Nanobody variants against a DUF1902 domain-containing protein

The target is a DUF1902 domain-containing protein from Alphaproteobacteria.

Target sequence: MAEDFYVKAIWDPEAGVWCSESNIVGLVLETATLGEFENLARHFAPELLAENVGVHGAIPVRFEAAGGFDVIAA

Starting nanobody, numbered sequentially rather than by an antibody scheme: QVQLVESGGGMVQPGGSLRLSCAASGFPFRDYVLSWVRRAPGKGPEWVSTIFRHSGRTNYADSVKGRFTISRDNAKNTLYLQMNSLKPEDTALYYCAASHNGPLLLHWGQGTQVTVSS

Co-folded model of the target and the binder:
């Protein structure tokens, strides 16, 4: 509980995937969409916090995403 | 079966360098995302760096950014961590880990000890 946990989703335009950066040991993701990223992070984070980090209970996790998109203005 | 074996640790003075290796077997190495994790005396595990599979994208904990470089050699099934400008706070047991589409492998092995001291 003394550690501030975070998960960052970083868009890699060259690979076309959202890549993870997290201090939750073992939370490693590459996903095509940000929605999928968040779903998997929420799914795996409890298991990894319990198994790899040894913390339990209600754990706040800060979520950040950084990316962009192109548009065509007609 | 899946094996990850760390090596390359040792004692160095502050400002020194070391290169860690992680030899992998038992899985299709190039399809896995690879990470370094460390555990300092009296502390829990701390993520250090990750290298992603196809993109080659790397990321680093703020505490090591600019000093450590993660790399992989898919032909040799080997993960590396080049550690430069080492500080006493980098003293820890270093482990490698691999992930495909879920949690990292939970068996940490022995790790390799890095000690930075005057």
């Amino acid at each position: 509980m003394a550690e501030d946990f975070y998960v960052k989703a970083i868009w890699d335009p060259e690979a076309g995937v959202w890549c993870s950066e997290s201090n939750i040991v073992g939370l490693v993701l590459e996903t095509a969409t940000l929605g999928e990223f968040e779903n998997l992070a929420r799914h795996f984070a409890p298991e990894l916090l319990a198994e790899n980090v040894g913390v339990h209970g209600a754990i706040p996790v800060r979520f950040e995403a950084a990316g962009g998109f192109d548009v065509i203005a007609a | 079966q899946v094996q990850l074996v760390e090596s390359g640790g040792g004692m160095v003075q502050p400002g020194g360098s070391l290169r860690l290796s992680c030899a992998a077997s038992g899985f299709p190495f190039r399809d896995y995302v690879l990470s370094w994790v460390r555990r300092a005396p009296g502390k829990g595990p701390e993520w250090v760096s990750t290298i992603f599979r196809h993109s080659g994208r790397t990321n680093y904990a703020d505490s090591v950014k600019g000093r450590f470089t993660i790399s992989r050699d898919n032909a040799k099934n080997t993960l590396y961590l080049q550690m430069n400008s080492l500080k006493p706070e980098d003293t820890a047991l270093y482990y490698c880990a691999a992930s495909h589409n879920g949690p990292l492998l939970l068996h940490w092995g022995q790790g390799t000890q890095v000690t930075v001291s005057s």

All structures and binding outcomes here are computed predictions, with no measurements behind them.

1. Thr50→Ile, in CDR2, is predicted to bind far worse than the starting nanobody, which remains the current lead. Thr50 only grazes target Val28, and the variant yields no reliable pose. There may be too little room for a larger, wholly nonpolar side chain, but the contacts do not settle the cause.

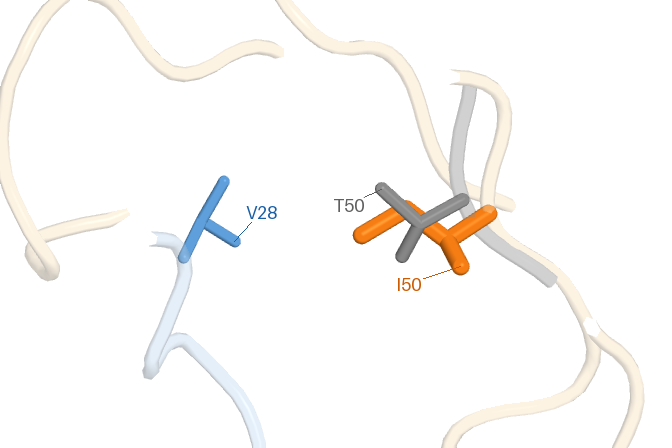
Thr50→Ile beside target Val28, with the old side chain in gray, the new one in orange and the target in blue. The close-ups each come from a single predicted structure, whose polar contacts are dashed; the description keeps to bonds found in a majority of the models.

2. With Leu106→Ser, in CDR3, computed binding goes up, and this design becomes the current lead. Leu106 brushes target Asn52, whereas serine has no lasting target contact, so the benefit appears indirect. Binder Pro103 gains a backbone-to-backbone hydrogen bond with target Val28 and trades packing on target Leu48 for Leu29, while binder Leu104 reaches target Phe44. The smaller residue probably lets the loop settle differently against the target's strand and helix.

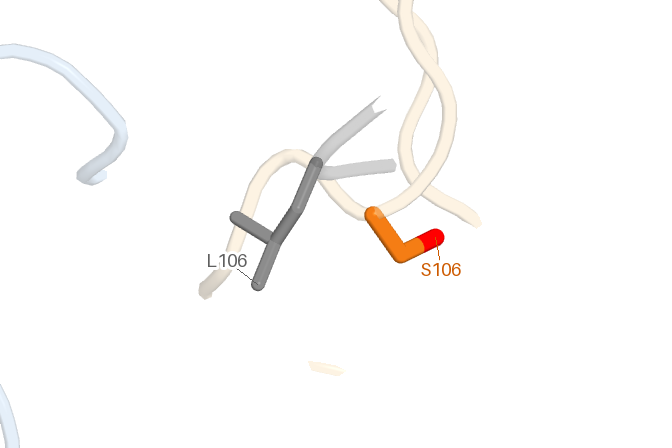
Leu106→Ser, with the old binder laid onto the new pose and no target residue near enough to draw.

3. The pair Phe52→Met in CDR2 and Leu104→Ser in CDR3 underperforms the current lead in silico by a wide margin. In the lead, Phe52 lies against target Cys19, Ser20 and Glu30, and Leu104 against Phe44 and Leu48 of the target helix. The variant cannot be placed with confidence. Losing a flat ring at one patch or a hydrophobic side chain at the other could each be responsible.

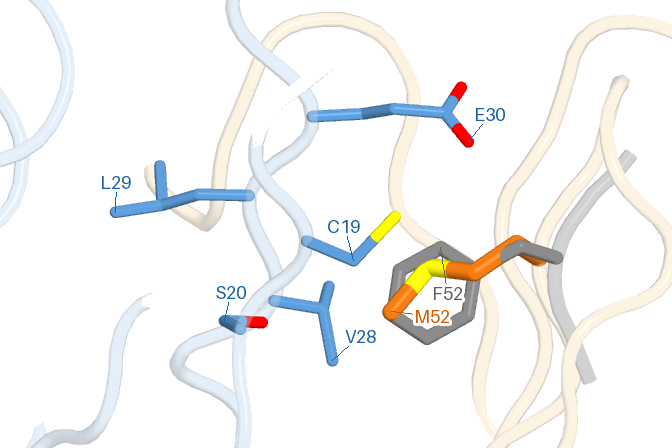
Phe52→Met among target Cys19, Ser20, Val28, Leu29 and Glu30.

4. Combining Ser55→Gly in CDR2 with Leu104→Tyr gives a design that is predicted to bind better, and both replacements are carried forward. Glycine gives up serine's hydrogen bond to target Asp12 and its contact with target Glu14. Tyrosine covers target Phe44 and Leu48 as leucine does. Elsewhere, binder Trp47 picks up target Ser22, and binder Pro103 leaves target Leu29. An aromatic ring may suit the hydrophobic helix face, or glycine may ease the CDR2 turn, but neither can be credited alone.

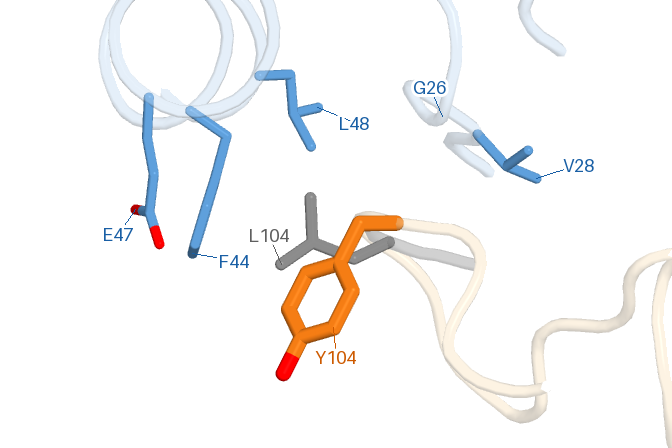
Leu104→Tyr with target Gly26, Val28, Phe44, Glu47 and Leu48.

5. Arg57→Phe, in CDR2, outperforms the current lead in silico and is kept. Arginine forms a salt bridge with target Asp12 and touches target Cys19, while phenylalanine rests against both and adds target Ile10. Covering this partly nonpolar strand surface with a ring seems to be worth more than the charge pair, which must compete with water.

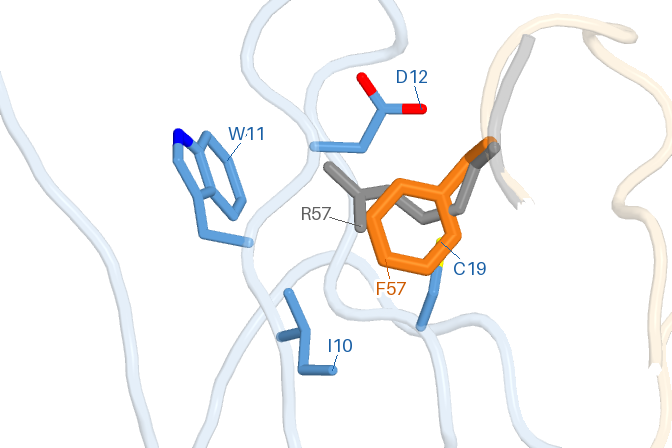
Arg57→Phe with target Ile10, Trp11, Asp12 and Cys19.

6. Computed binding drops sharply when Phe52→Leu accompanies Tyr104→Leu, and the current lead stands. No dependable pose shows what becomes of the Phe52 contacts with target Cys19, Ser20 and Glu30, or the Tyr104 contacts with target Phe44 and Leu48. Since Leu104 is tolerated in design 2, suspicion falls on position 52, although this pair does not isolate it.

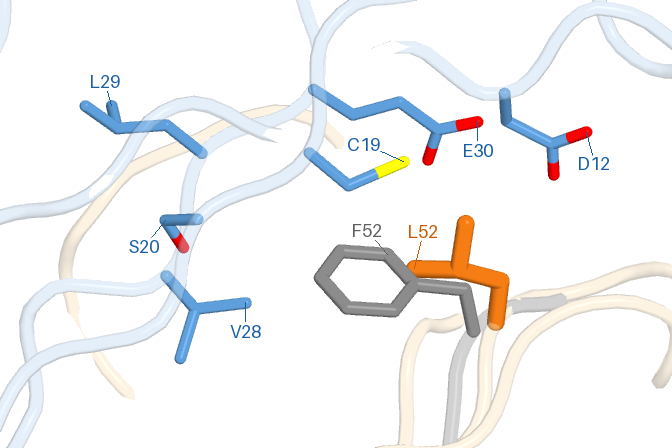
Phe52→Leu with target Asp12, Cys19, Ser20, Val28, Leu29 and Glu30.

7. Val33→Tyr, in CDR1, is predicted to bind worse and is not kept. Tyrosine retains valine's contact with target Val28 and extends to target Glu30. Binder Phe52 also meets target Val28, and target Glu21 gains a salt bridge with binder Lys65 but comes near the like charge of binder Asp62. The bulky ring may disturb how the nanobody sits, despite the added contacts.

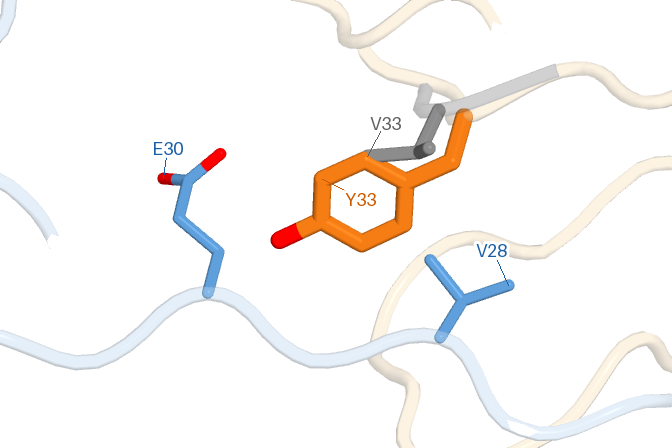
Val33→Tyr beside target Val28 and Glu30.

8. Together, Phe52→Ile and His54→Asn in CDR2 send computed binding far down, so neither is retained. In the current lead, His54 touches target Ala15 and Phe52 spans target Cys19, Ser20 and Glu30; the variant has no trustworthy pose. Branched isoleucine may be a poor substitute for a flat ring, in line with designs 3 and 6, but the second replacement again clouds the cause.

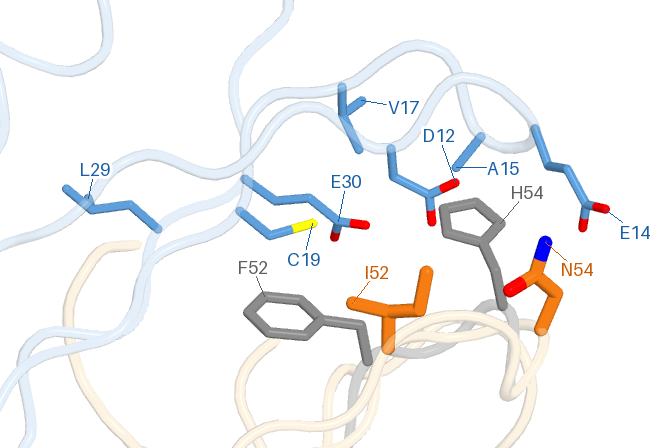
Phe52→Ile and His54→Asn near target residues including Asp12, Ala15, Cys19 and Glu30.

9. Pro103→Tyr with Tyr104→Leu leaves computed binding about level, and the current lead is unchanged. Tyr103 keeps proline's backbone hydrogen bond with target Val28 and its contact with target Phe44, adding target Leu29 and Leu40. Leu104 still covers target Phe44 and Leu48, and binder Gly102 gains a backbone hydrogen bond with target Glu30. Both replacements may be neutral, or a gain at one may offset a loss at the other.

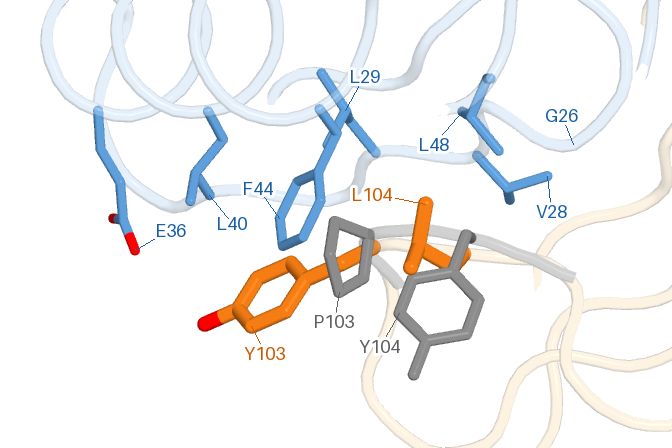
Pro103→Tyr and Tyr104→Leu near target residues including Val28, Leu29, Leu40, Phe44 and Leu48.

10. Val33→Glu is predicted to bind about as well as the current lead and is not adopted. Glutamate preserves the contact with target Val28, though it places a negative charge near target Glu30. The changes at binder Phe52, Asp62 and Lys65 seen in design 7 recur without a net penalty, which points to tyrosine's bulk as the likelier problem there.

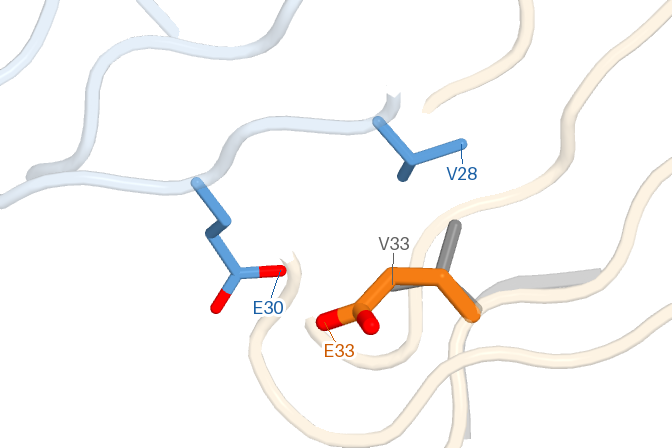
Val33→Glu beside target Val28 and Glu30.

11. Leu105→Gly, in CDR3, underperforms in silico and is set aside. In the current lead, Leu105 lies against target Gly26 and Val28 and shares a backbone hydrogen bond with that glycine; Gly105 holds no stable contact. Binder Tyr104 leaves target Phe44 and Leu48 to hydrogen-bond with target Gly26, while binder Pro103 loses its backbone bond to target Val28 and touches target Leu48. The leucine side chain appears to hold the loop in register.

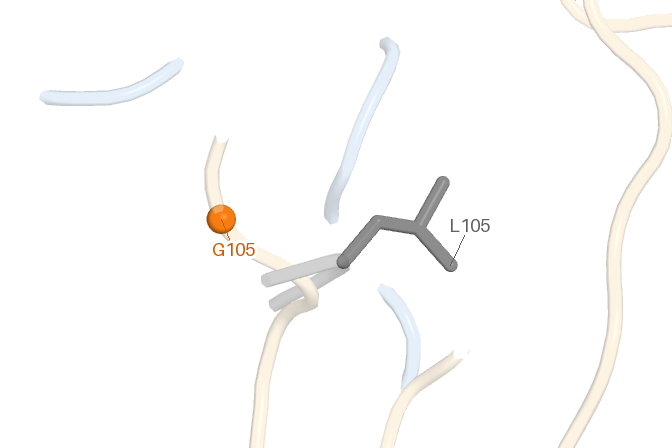
Leu105→Gly, with the old binder superimposed on the new pose and no target residue close enough to show.

12. Computed binding also goes down with Leu105→Tyr, so leucine stays. Tyrosine still contacts target Gly26 and Val28, but the backbone hydrogen bonds from binder position 105 to target Gly26 and from binder Pro103 to target Val28 disappear. With design 11, this suggests that the backbone pairing needs a side chain that fills the site without crowding it.

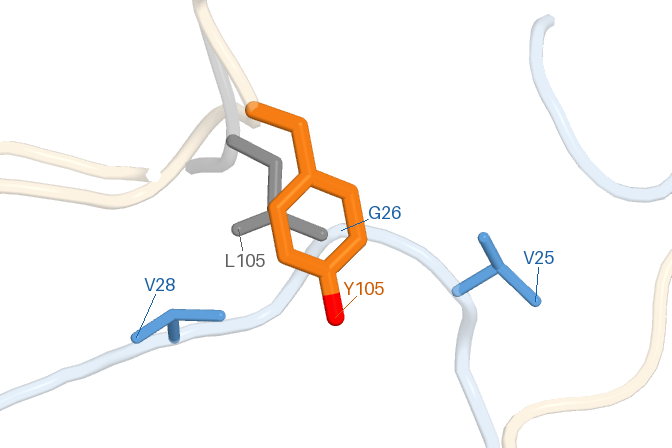
Leu105→Tyr with target Val25, Gly26 and Val28.

13. His54→Phe makes little difference in silico, and the current lead keeps histidine. Either ring rests on Ala15 in a target loop, with no new partner for phenylalanine. Histidine's polar atoms therefore seem unimportant to this contact.

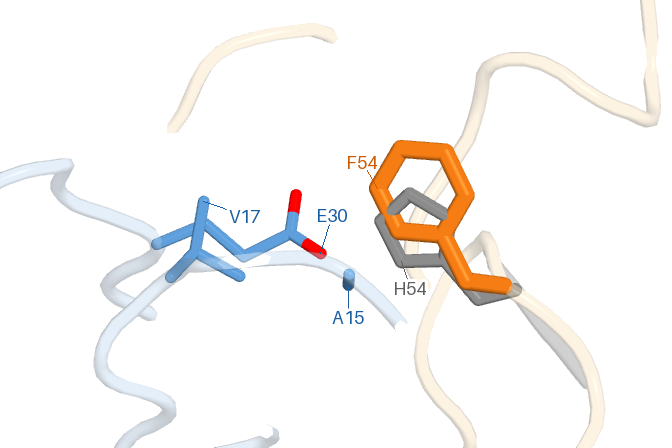
His54→Phe with target Ala15, Val17 and Glu30.

14. A design carrying Phe57→Arg and Pro103→Tyr roughly matches the current lead in computed binding and does not displace it. Arginine contacts target Ile10, Asp12 and Cys19, as phenylalanine does. Tyr103 keeps the backbone bond to target Val28 and the contact with target Phe44 while adding target Leu40, and binder Gly102 again pairs with the backbone of target Glu30. Because design 5 favors Phe57, Tyr103 may be making up for its loss, though the evidence is indirect.

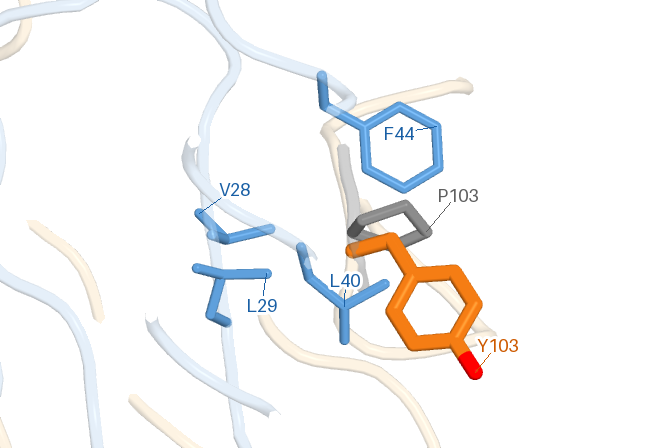
Pro103→Tyr with target Val28, Leu29, Leu40 and Phe44.

15. Phe52→Asn on its own is predicted to bind far worse and is dropped. Asparagine hydrogen-bonds to target Asp12 but loses the packing against target Cys19, Ser20 and Glu30. This isolates position 52: a small polar side chain apparently cannot replace the ring's broad contact. It also strengthens the inference that losing Phe52 harms designs 3, 6 and 8.

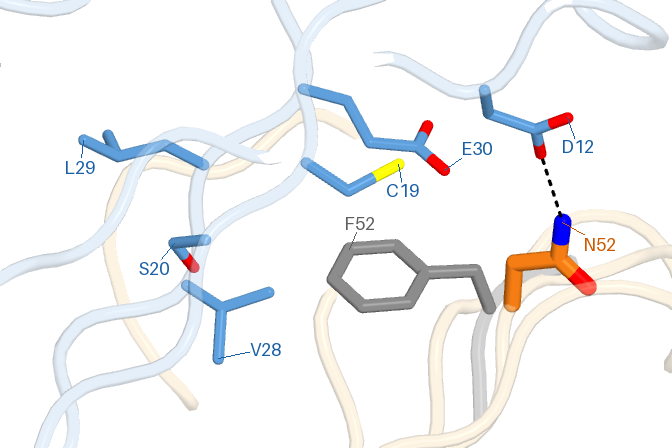
Phe52→Asn with target Asp12, Cys19, Ser20, Val28, Leu29 and Glu30.

16. With Phe52→Tyr and His54→Tyr, computed binding holds about steady, and the current lead remains. Tyr52 stays against target Cys19 and Glu30 and hydrogen-bonds to both the backbone and side chain of target Ser20. Tyr54 loses the contact with target Ala15, and binder Phe57 no longer touches target Asp12. Set against the other replacements at position 52, this suggests that the aromatic ring is what matters.

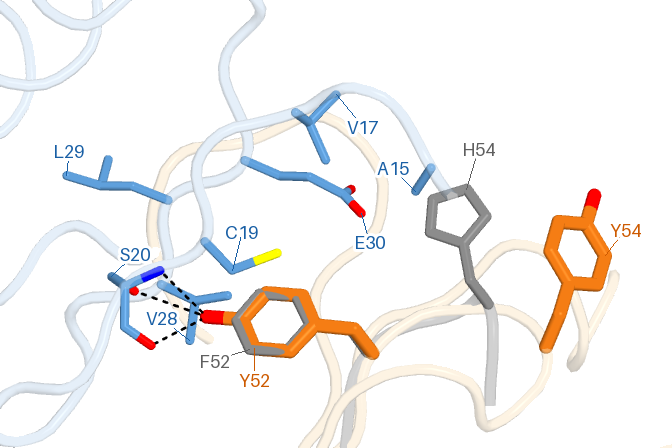
Phe52→Tyr and His54→Tyr near target residues including Ala15, Cys19, Ser20 and Glu30.

17. Arg53→Tyr, in CDR2, performs on a par with the current lead in silico and is not carried forward. Both side chains lie against target Glu30, with a hydrogen bond taking the place of arginine's salt bridge, while binder Phe52 loses its own contact with that glutamate. A positive charge seems dispensable when a neutral donor takes over.

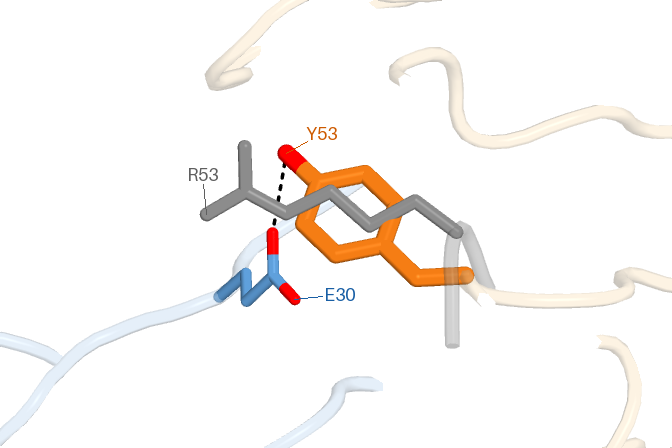
Arg53→Tyr beside target Glu30.

18. Asn59→His, in CDR2, lowers computed binding, so asparagine is retained. Asn59 hydrogen-bonds to the backbone of target Ser20 and touches target Glu21. Histidine keeps the latter contact, adds a hydrogen bond there and reaches target Ile10, but loses the backbone bond. A bond to the relatively fixed strand backbone is plausibly worth more than one to a mobile glutamate side chain.

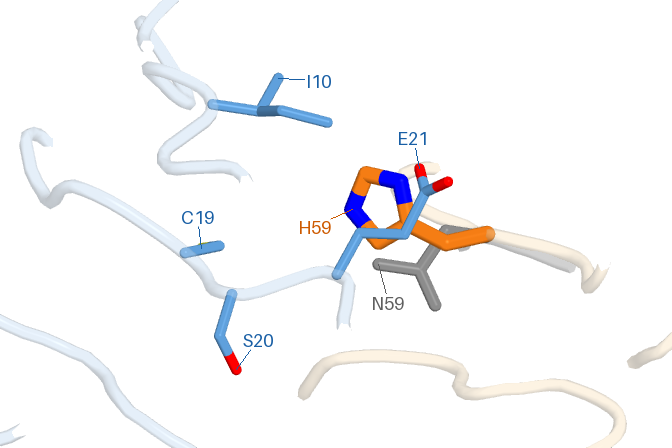
Asn59→His with target Ile10, Cys19, Ser20 and Glu21.

The best design overall is design 5, which carries Ser55→Gly, Arg57→Phe, Leu104→Tyr and Leu106→Ser. It is predicted to bind far better than the starting nanobody, and its interface is modelled with confidence.

Its sequence is: QVQLVESGGGMVQPGGSLRLSCAASGFPFRDYVLSWVRRAPGKGPEWVSTIFRHGGFTNYADSVKGRFTISRDNAKNTLYLQMNSLKPEDTALYYCAASHNGPYLSHWGQGTQVTVSS

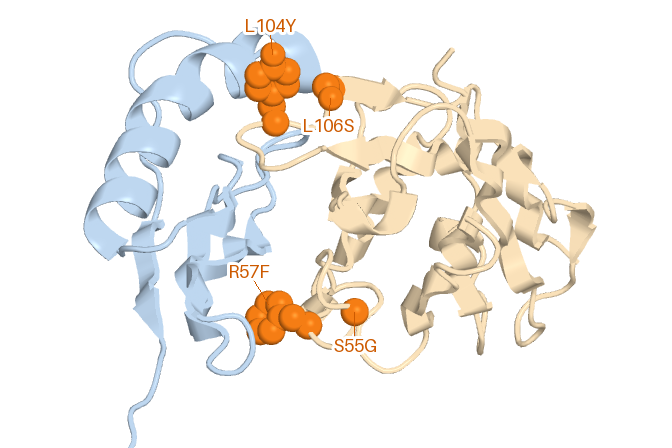
The whole final complex, with the target in pale blue, the binder in pale orange and the side chains that differ from the start as orange spheres.

Against this target, the predictions favor aromatic cover of the strand surface by CDR2. Binder position 52 needs phenylalanine, or possibly tyrosine, over target Cys19, Ser20 and Glu30, and phenylalanine is preferred to arginine at position 57, beside target Ile10. Binder Asn59 is worth keeping, probably for its bond to the target backbone. Position 53 accepts arginine or tyrosine facing target Glu30, and position 54 tolerates the rings tested.

In CDR3, the predictions favor backbone pairing with target Gly26 and Val28, supported by leucine at binder position 105 and serine at 106. Proline or tyrosine at 103 and tyrosine or leucine at 104 cover the target helix around Phe44 and Leu48. The framework contacts, binder Val37 and Pro45 on target Val25 and binder Trp47 on target Glu21, remain untested. The binder replacements to avoid, on these computed results, are a nonaromatic residue at 52, isoleucine at 50, tyrosine at 33, histidine at 59, and glycine or tyrosine at 105.